Changing a minibinder against a nuclear transport factor 2 family protein

The target is a nuclear transport factor 2 family protein from Burkholderia cenocepacia: MDVGVMDKIEIHELCARSYLSVDHGDAWGFARKFTEDGVFIFQQKEYAGPEEICKFLEKYVVYERGYDDRHLITNHIVEPHLVGARSRFHVAKVNSSGDYTNIMVASAECLIRKNHDGWYFVRFKLI

The starting binder is: MTKEEAIEIAREAWFAAQYEAHRVARRLKGQKPGSPEAEETKKELETLHAIQVAAIELIQILHQ

Folding the sequences together gives this model.
């Protein structure tokens, strides 16, 4: 078995911690979860490597932290893949201000590789 | 215009709307709930989020 129960738990934790980093405005906390050659794909544009991923988040996402955004992961499936594991899930971005709430949902597909100190994103695509 | 140019325009619109929604949401937090000002601000926020939804849908259609 190339992806066991403990691996699935660790991968669920990886994804949750990644979005907690985004919600707390910690762009590097998200970006450092990628391999050196890992890619993040958002709205059909690629950001290659942790440095470029971090720059994108710092410029476009981190400025939004006073907006009370929260990212919720649901329907998370982890399965074996040639690189290690494949994660698929839905992300709901919840925005609240006063008595106003908005929810936007995206689909995520990740390829994740295990090295000696944990699991790292090789590819993270949001649709 | 090309598909790629149209997608980039939609992406720019999405980000512009997100940035403005942030400013509008902060204004809403400072307003008295139920006041005429708060209701008008909520309508602005709803419009900005509708722009974001439309932008995402357009990008998905154009990417095919």
């Amino acid at each position: 078995m190339d992806v066991g129960v403990m691996d699935k738990i660790e991968i669920h934790e990886l994804c949750a911690r990644s979005y907690l980093s985004v919600d707390h405005g910690d762009a590097w906390g998200f970006a450092r979860k990628f391999t050196e050659d890992g890619v993040f794909i958002f709205q059909q544009k690629e950001y290659a490597g942790p440095e470029e991923i971090c720059k994108f988040l710092e410029k476009y996402v981190v400025y939004e932290r006073g907006y009370d955004d929260r990212h919720l992961i649901t329907n998370h499936i982890v399965e074996p893949h040639l690189v290690g594991a494949r994660s698929r899930f839905h992300v709901a971005k919840v925005n609240s201000s006063g008595d106003y709430t908005n929810i936007m949902v995206a689909s995520a597909e990740c390829l994740i590789r295990k090295n000696h100190d944990g699991w790292y994103f090789v590819r993270f695509k949001l649709i | 215009m090309t598909k790629e140019e149209a997608i980039e325009i939609a992406r720019e619109a999405w980000f512009a709307a997100q940035y403005e929604a942030h400013r509008v949401a902060r204004r809403l937090k400072g307003q008295k709930p139920g006041s005429p000002e708060a209701e008008e601000t909520k309508k602005e926020l709803e419009t900005l989020h509708a722009i974001q939804v439309a932008a995402i849908e357009l990008i998905q259609i154009l990417h095919q």

Binding was never measured; every structure and outcome here is a computed prediction.

The first trial changes the binder's Leu45 to His and Ile59 to Tyr. Leu45 rests on target Tyr100, and Ile59 on target Gln43 and Gln44. Does predicted binding get better or worse? Worse, most likely. The variant cannot be placed reliably, so its contacts offer no explanation, and the starting design stays.

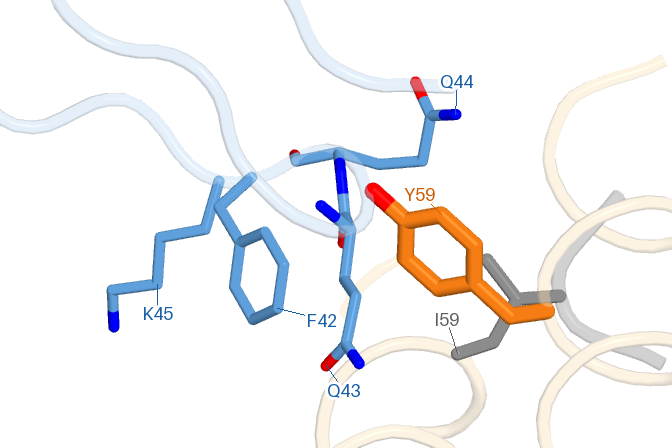
Ile59 to Tyr, overlaid on the earlier pose, with the old side chain gray, the new one orange, and target Gln43 and Gln44 blue. Each close-up shows one of several predicted models, with close polar atoms joined by dashes; the text follows the consensus of the predictions, so the two can differ.

Next come Trp14 to Phe, Lys42 to Arg, His49 to Lys and Gln60 to Asp. Trp14 lies against target Phe42 and Gln43, Lys42 forms a salt bridge with target Asp99, His49 hydrogen-bonds to target Tyr100, and Gln60 grazes target Ile127. Is the prediction better, worse or a tie? Worse. No dependable pose emerges, and any of the four could be responsible.

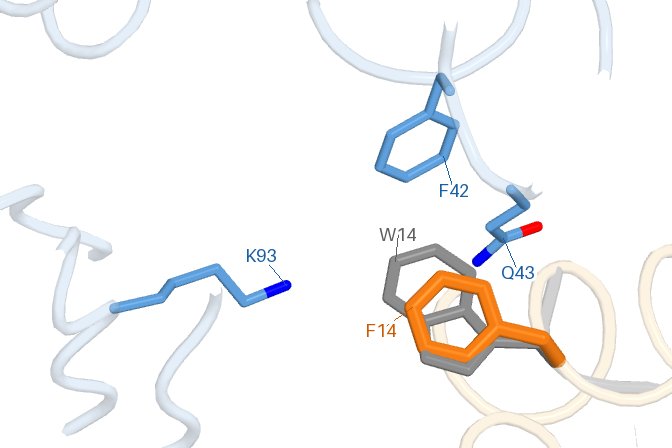
Trp14 to Phe, overlaid on the earlier pose, beside target Phe42 and Gln43.

Ala25 touches target Tyr67 and bonds through its backbone to target Ser97, while His63 hydrogen-bonds to target Gln44. Would Ala25 to Met with His63 to Ser compromise the binder's hold? Unlikely; the predicted hold tightens greatly, making this the best design so far. Met25 keeps the backbone bond and spreads across target Asn95, Ser96, Ser97 and Tyr100, while Ser63 touches target Gln44 without a hydrogen bond. The wider packing may help, but neither change is tested alone.

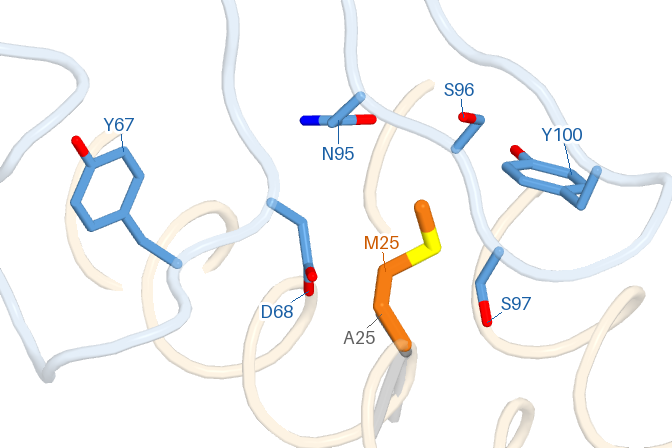
Ala25 to Met among target Tyr67, Asn95, Ser97 and Tyr100.

On that new base, a trial combines Ile7 to Gln, Trp14 to Leu, Gln18 to Gly and Gln52 to Leu. Ile7 hardly reaches the target, Trp14 and Gln52 both meet target Met104, and Gln18 hydrogen-bonds to the target's Lys93 and Tyr60 backbone. Is the variant expected to keep, gain or lose binding? It is likely to lose a great deal. Its placement is uncertain, though glycine removes a bonding side chain and may loosen the first helix.

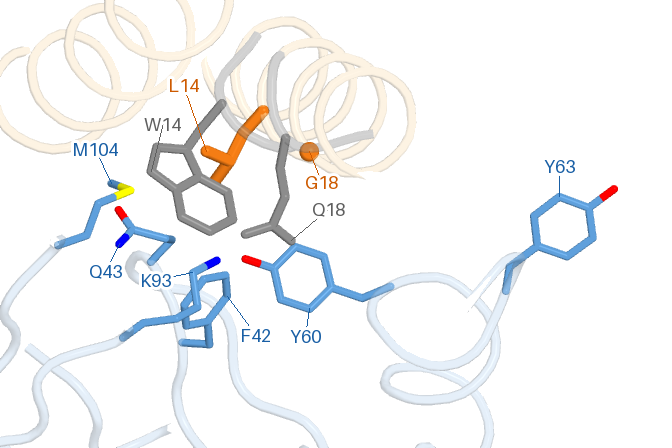
Trp14 to Leu and Gln18 to Gly near target Phe42, Tyr60 and Lys93.

Trp14 to Leu now comes with Phe15 to Trp, Leu28 to Tyr and Lys29 to Glu. Beside Trp14, Phe15 nestles against target Phe42, Phe56 and Tyr60. Leu28 touches target Ser97, and Lys29 pairs with target Asp68. Is the target held more firmly than by the best design so far? No, far less firmly in the prediction. There is no trustworthy pose, but glutamate would plausibly repel the aspartate that lysine attracts.

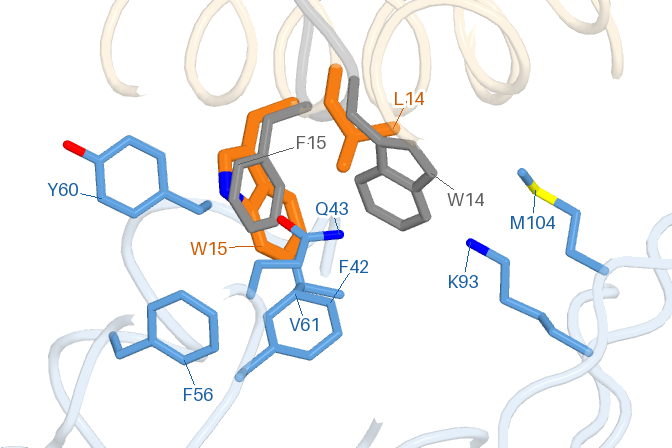
Phe15 to Trp and Trp14 to Leu beside target Phe42, Phe56 and Tyr60.

Another trial makes Trp14 to Tyr, Gln18 to Val, His22 to Ile and Gln60 to Ile. His22 touches target Tyr63 and hydrogen-bonds to target Asp69; the others sit as already described. Might this variant bind more poorly? Yes, much poorer binding is expected. The model finds no convincing arrangement, perhaps because valine and isoleucine cannot supply the side-chain hydrogen bonds of Gln18 and His22.

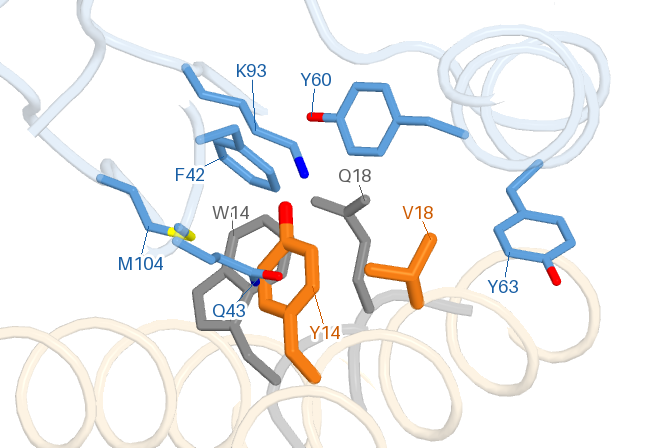
Trp14 to Tyr and Gln18 to Val near target Phe42, Tyr60 and Lys93.

In the binder's second helix, Leu45 leans on target Tyr100 and Ile59 on target Gln43. Do Leu45 to Lys and Ile59 to Val make predicted binding worse or better? Much worse. Lys45 shifts to target Asn102, Val59 shifts to target Gln44, and the binder's His49 lets go of target Tyr100. Losing the packing around that tyrosine is a plausible cause.

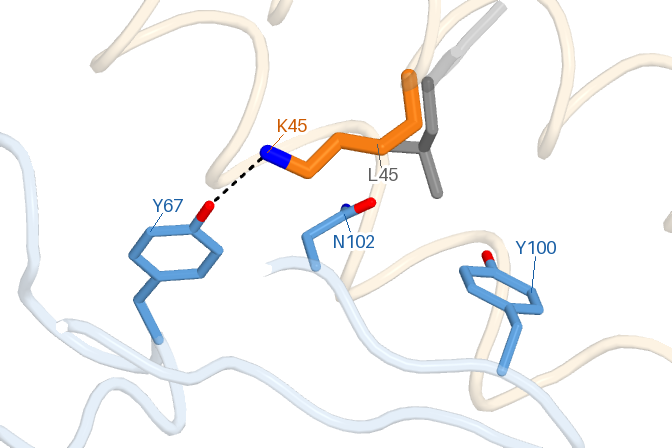
Leu45 to Lys with target Tyr67, Tyr100 and Asn102.

Arg11 hydrogen-bonds to the target's Tyr47 and Gln43 backbone, while His49 bonds to target Tyr100 and touches target Asn102 and Met104. Would you call Arg11 to Thr with His49 to Ser better, worse or a tie? Far worse, as computed. The binder has no settled position, and the shorter side chains may simply fail to reach their partners.

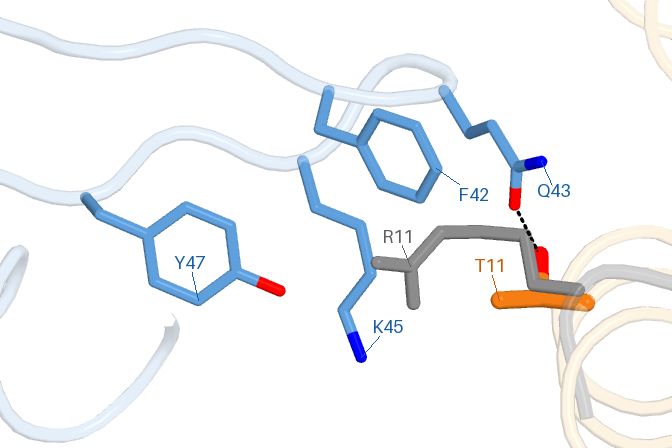
Arg11 to Thr near target Gln43, Lys45 and Tyr47.

Phe15 to Tyr adds a hydroxyl to the ring facing target Phe42, Phe56 and Tyr60, and Arg26 to His alters a residue that only brushes target Glu64 and Asp68. Should this pair keep, gain or lose binding? A large loss is predicted. Without a reliable pose the reason is a guess, but burying a hydroxyl among aromatic rings can be costly.

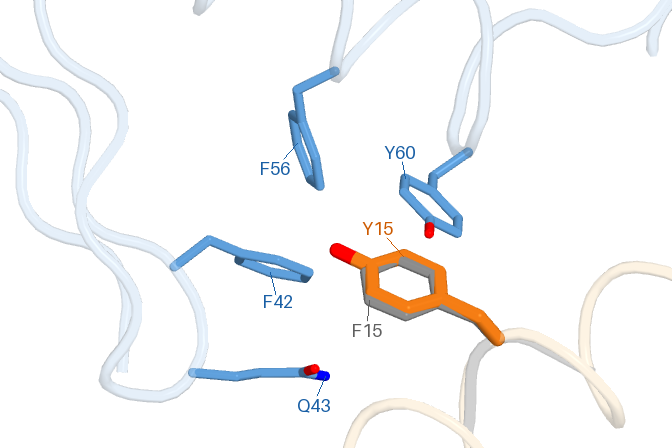
Phe15 to Tyr, overlaid on the earlier pose, with target Phe42, Phe56 and Tyr60.

The next changes are Arg11 to Pro, Phe15 to Leu, Arg26 to Asp and Lys29 to Ser. Arg26 is peripheral, but Arg11 bonds to target Gln43 and Tyr47, Phe15 meets the target's aromatic cluster, and Lys29 pairs with target Asp68. Would the hold suffer? Yes, severely, the model predicts. It cannot place this variant with confidence; proline may disrupt the helix, and serine cannot form a salt bridge.

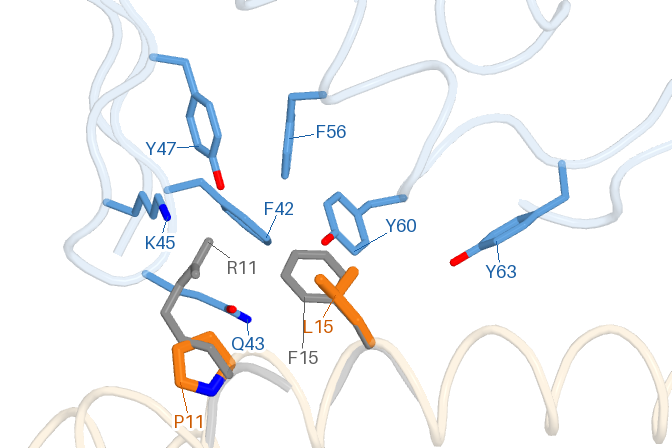
Arg11 to Pro and Phe15 to Leu, overlaid on the earlier pose, near target Phe42, Tyr47 and Tyr60.

Now take Gln18 to Met, Lys29 to Met, Leu45 to Tyr and Gln60 to Asn. The old residues meet target Lys93, Asp68, Tyr100 and, faintly, Ile127, respectively. Does this leave the target bound more firmly? No, less firmly, by prediction. Met18 and Met29 settle on target Tyr60 and Tyr67, while Tyr45 and Asn60 hydrogen-bond to target Asn95 and Gln44. These gains apparently fail to repay the lost polar links to target Lys93 and Asp68.

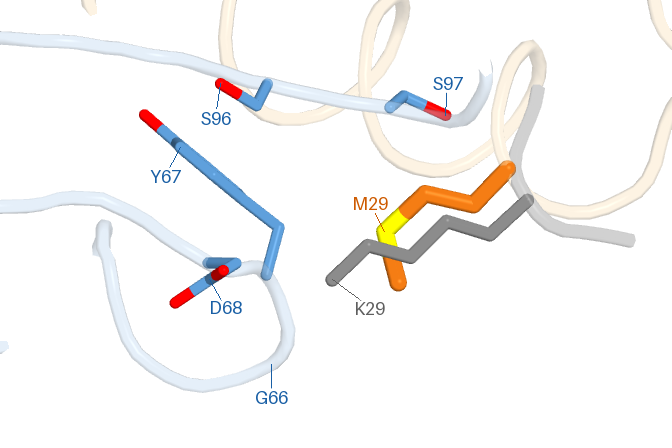
Lys29 to Met beside target Tyr67, Asp68 and Ser97.

Tyr19 touches target Tyr63, Met25 covers target Asn95 through Ser97, Glu46 rests on target Tyr100, and Gln60 skims target Ile127. Might Tyr19 to Phe, Met25 to Ala, Glu46 to Asp and Gln60 to Asn together weaken binding? No; it is predicted to improve, and all four carry forward. Phe19 meets target Tyr60, Ala25 fits against target Gly66 and Tyr67, Asp46 hydrogen-bonds to target Tyr100, and Asn60 makes no lasting contact. The new ring packing and bonding may explain the gain, and Met25 is evidently dispensable here.

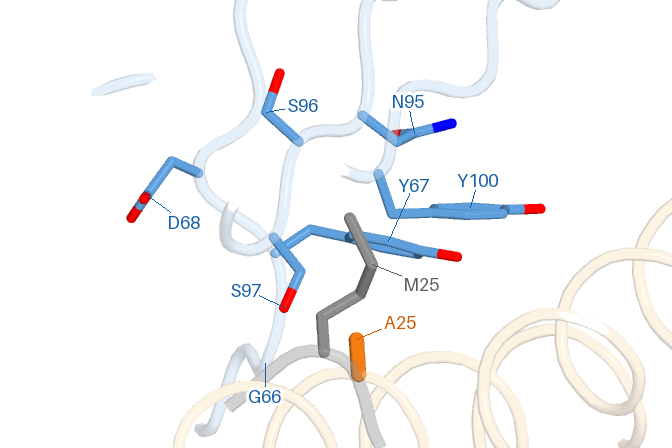
Met25 to Ala among target Gly66, Tyr67, Ser97 and Tyr100.

The following trial makes Ile9 to Arg, Gln18 to Glu, Lys43 to Arg and Glu57 to Ala. Only Gln18 steadily contacts the target, at this stage through the backbone of target Tyr60. Does modelled binding get worse or better? Better, most likely, and this becomes the best design so far. Glu18 forms a salt bridge with target Lys93, despite the like charge of target Asp69 nearby. That pairing probably helps, though the other changes, still off the interface, could contribute.

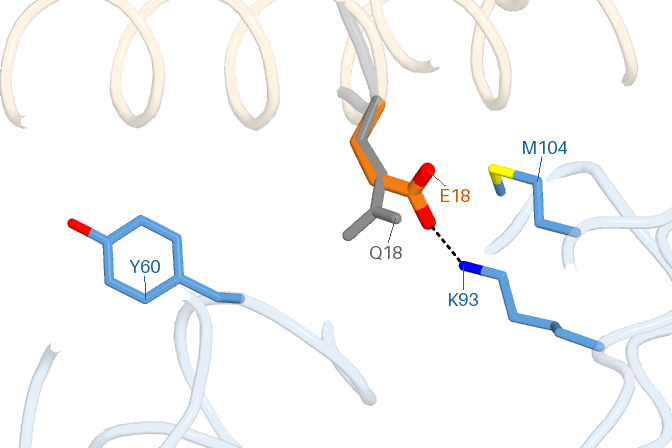
Gln18 to Glu with target Tyr60, Lys93 and Met104.

Ala25 sits against target Gly66 and Tyr67, and Gln52 against target Met104. Is Ala25 to Ile with Gln52 to Val better, worse or a tie? The prediction is far worse. Val52 keeps its partner, but Ile25 moves to target Asn95 through Ser97, and the binder's His22 loses its bond to target Gly66. Since methionine was tolerated at binder position 25, size alone is an unlikely cause; both newcomers branch near the backbone, which may suit these helices poorly.

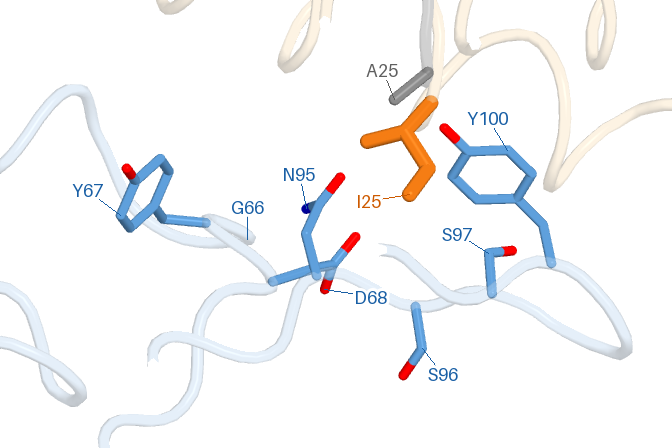
Ala25 to Ile among target Gly66, Tyr67, Asn95 and Ser97.

Consider Trp14 to Phe, Glu39 to Lys, Lys42 to Arg and Asp46 to Glu. Trp14 covers target Phe42 and Gln43, Glu39 has no regular partner, Lys42 pairs with target Asp99, and Asp46 bonds to target Tyr100. Is binding kept, gained or lost? A heavy loss is expected. Arg42 keeps the salt bridge and Lys39 stays free, but Phe14 trades target Phe42 for Met104, and Glu46 merely touches target Tyr100. Either of those shifts could matter.

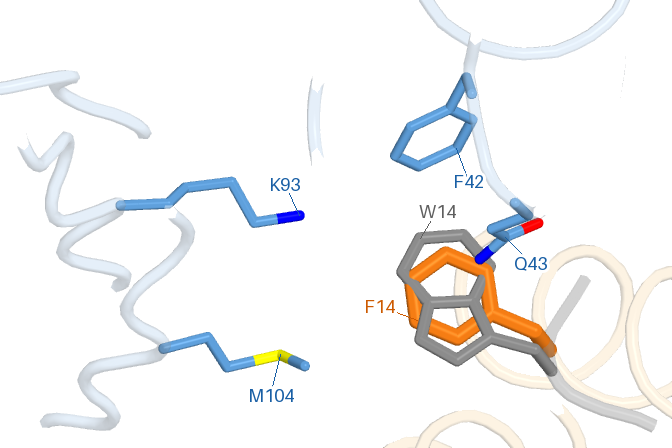
Trp14 to Phe near target Phe42, Gln43 and Met104.

Trp14, Leu45, Ile59 and Ser63 contact target Phe42, Tyr100, Gln43 and Gln44, respectively. Would Trp14 to Leu, Leu45 to Tyr, Ile59 to Phe and Ser63 to Asp loosen the hold? Yes, the computed hold weakens greatly. No credible pose explains why, though every variant replacing Trp14 has fared poorly.

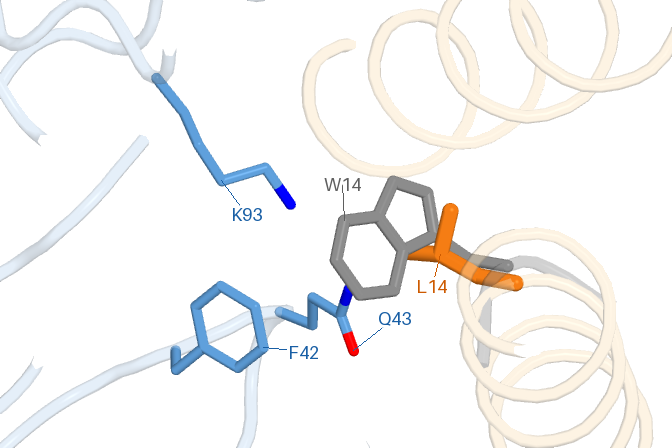
Trp14 to Leu beside target Phe42, Gln43 and Lys93.

Arg11 bonds to target Gln43 and Tyr47 but lies near the positive target Lys45, and Ile59 touches target Gln43. Do Arg11 to Met and Ile59 to Leu secure the target more firmly? No, the predicted grip is weaker. Both new residues touch target Gln43, and Met11 also meets target Lys45. Losing arginine's hydrogen bonds seems to outweigh any relief from charge repulsion.

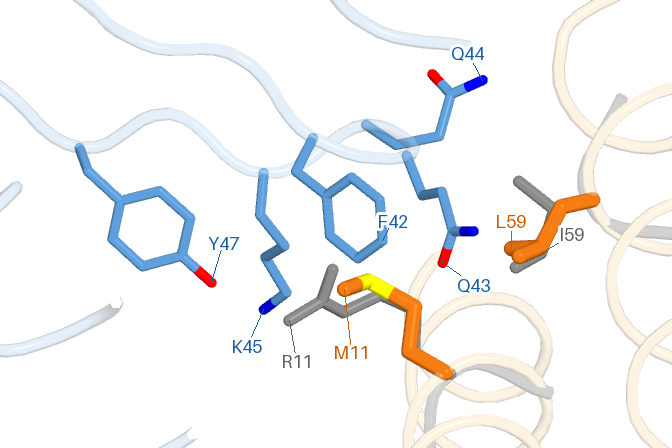
Arg11 to Met and Ile59 to Leu with target Gln43, Lys45 and Tyr47.

Arg11 to Tyr comes with Ile56 to Gln, Ile59 to Leu and Ser63 to Phe. The arginine and both isoleucines lie against target Gln43, and Ser63 against target Gln44. Might binding be poorer? Yes, it is expected to be far poorer. Tyr11 bonds to target Tyr47 and Gln56 to target Gln43, while Leu59 and Phe63 keep the old partners. Arginine's bond to the target backbone is gone, which may explain part of the drop.

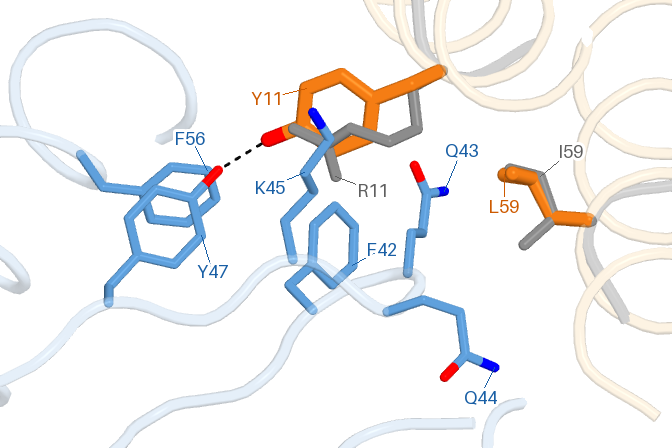
Arg11 to Tyr and Ile59 to Leu near target Gln43, Gln44 and Tyr47.

The best design overall comes from the thirteenth trial, with a confidently modelled interface and far better predicted binding than the start: MTKEEAIERAREAWFAAEFEAHRVARRLKGQKPGSPEAEETKRELDTLHAIQVAAIALINILSQ

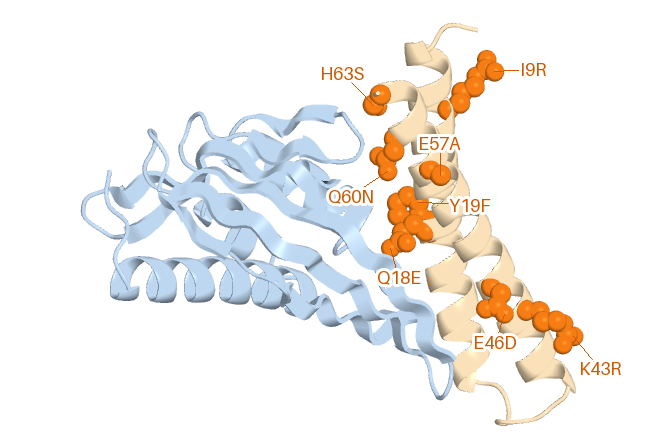
The whole final complex, with the target pale blue, the binder pale orange, and side chains that differ from the start as orange spheres.

So what does this target want? Changes always came in groups, so individual preferences are inferred. On the binder's first helix, the predictions favor aromatic Trp14, Phe15 and Phe19 against the patch formed by target Phe42, Phe56 and Tyr60. Around them they favor matched polar partners: Arg11 bonding to target Gln43 and Tyr47, Glu18 facing target Lys93, His22 bonding to the backbone of target Gly66, and Lys29 facing target Asp68. Binder position 25 accepts alanine or methionine.

On the second helix, the predictions favor surrounding target Tyr100 with nonpolar Leu45, hydrogen-bonding Asp46 and Lys42, which also pairs with target Asp99. They retain His49 against target Tyr67 and Asn102, isoleucines 56 and 59 on target Gln43, and a small Ser63 by target Gln44. They disfavor variants that replace the binder's Trp14 or Phe15, give up the bonds of Arg11 or Lys29, or put glycine, proline or additional valine or isoleucine on its binding face.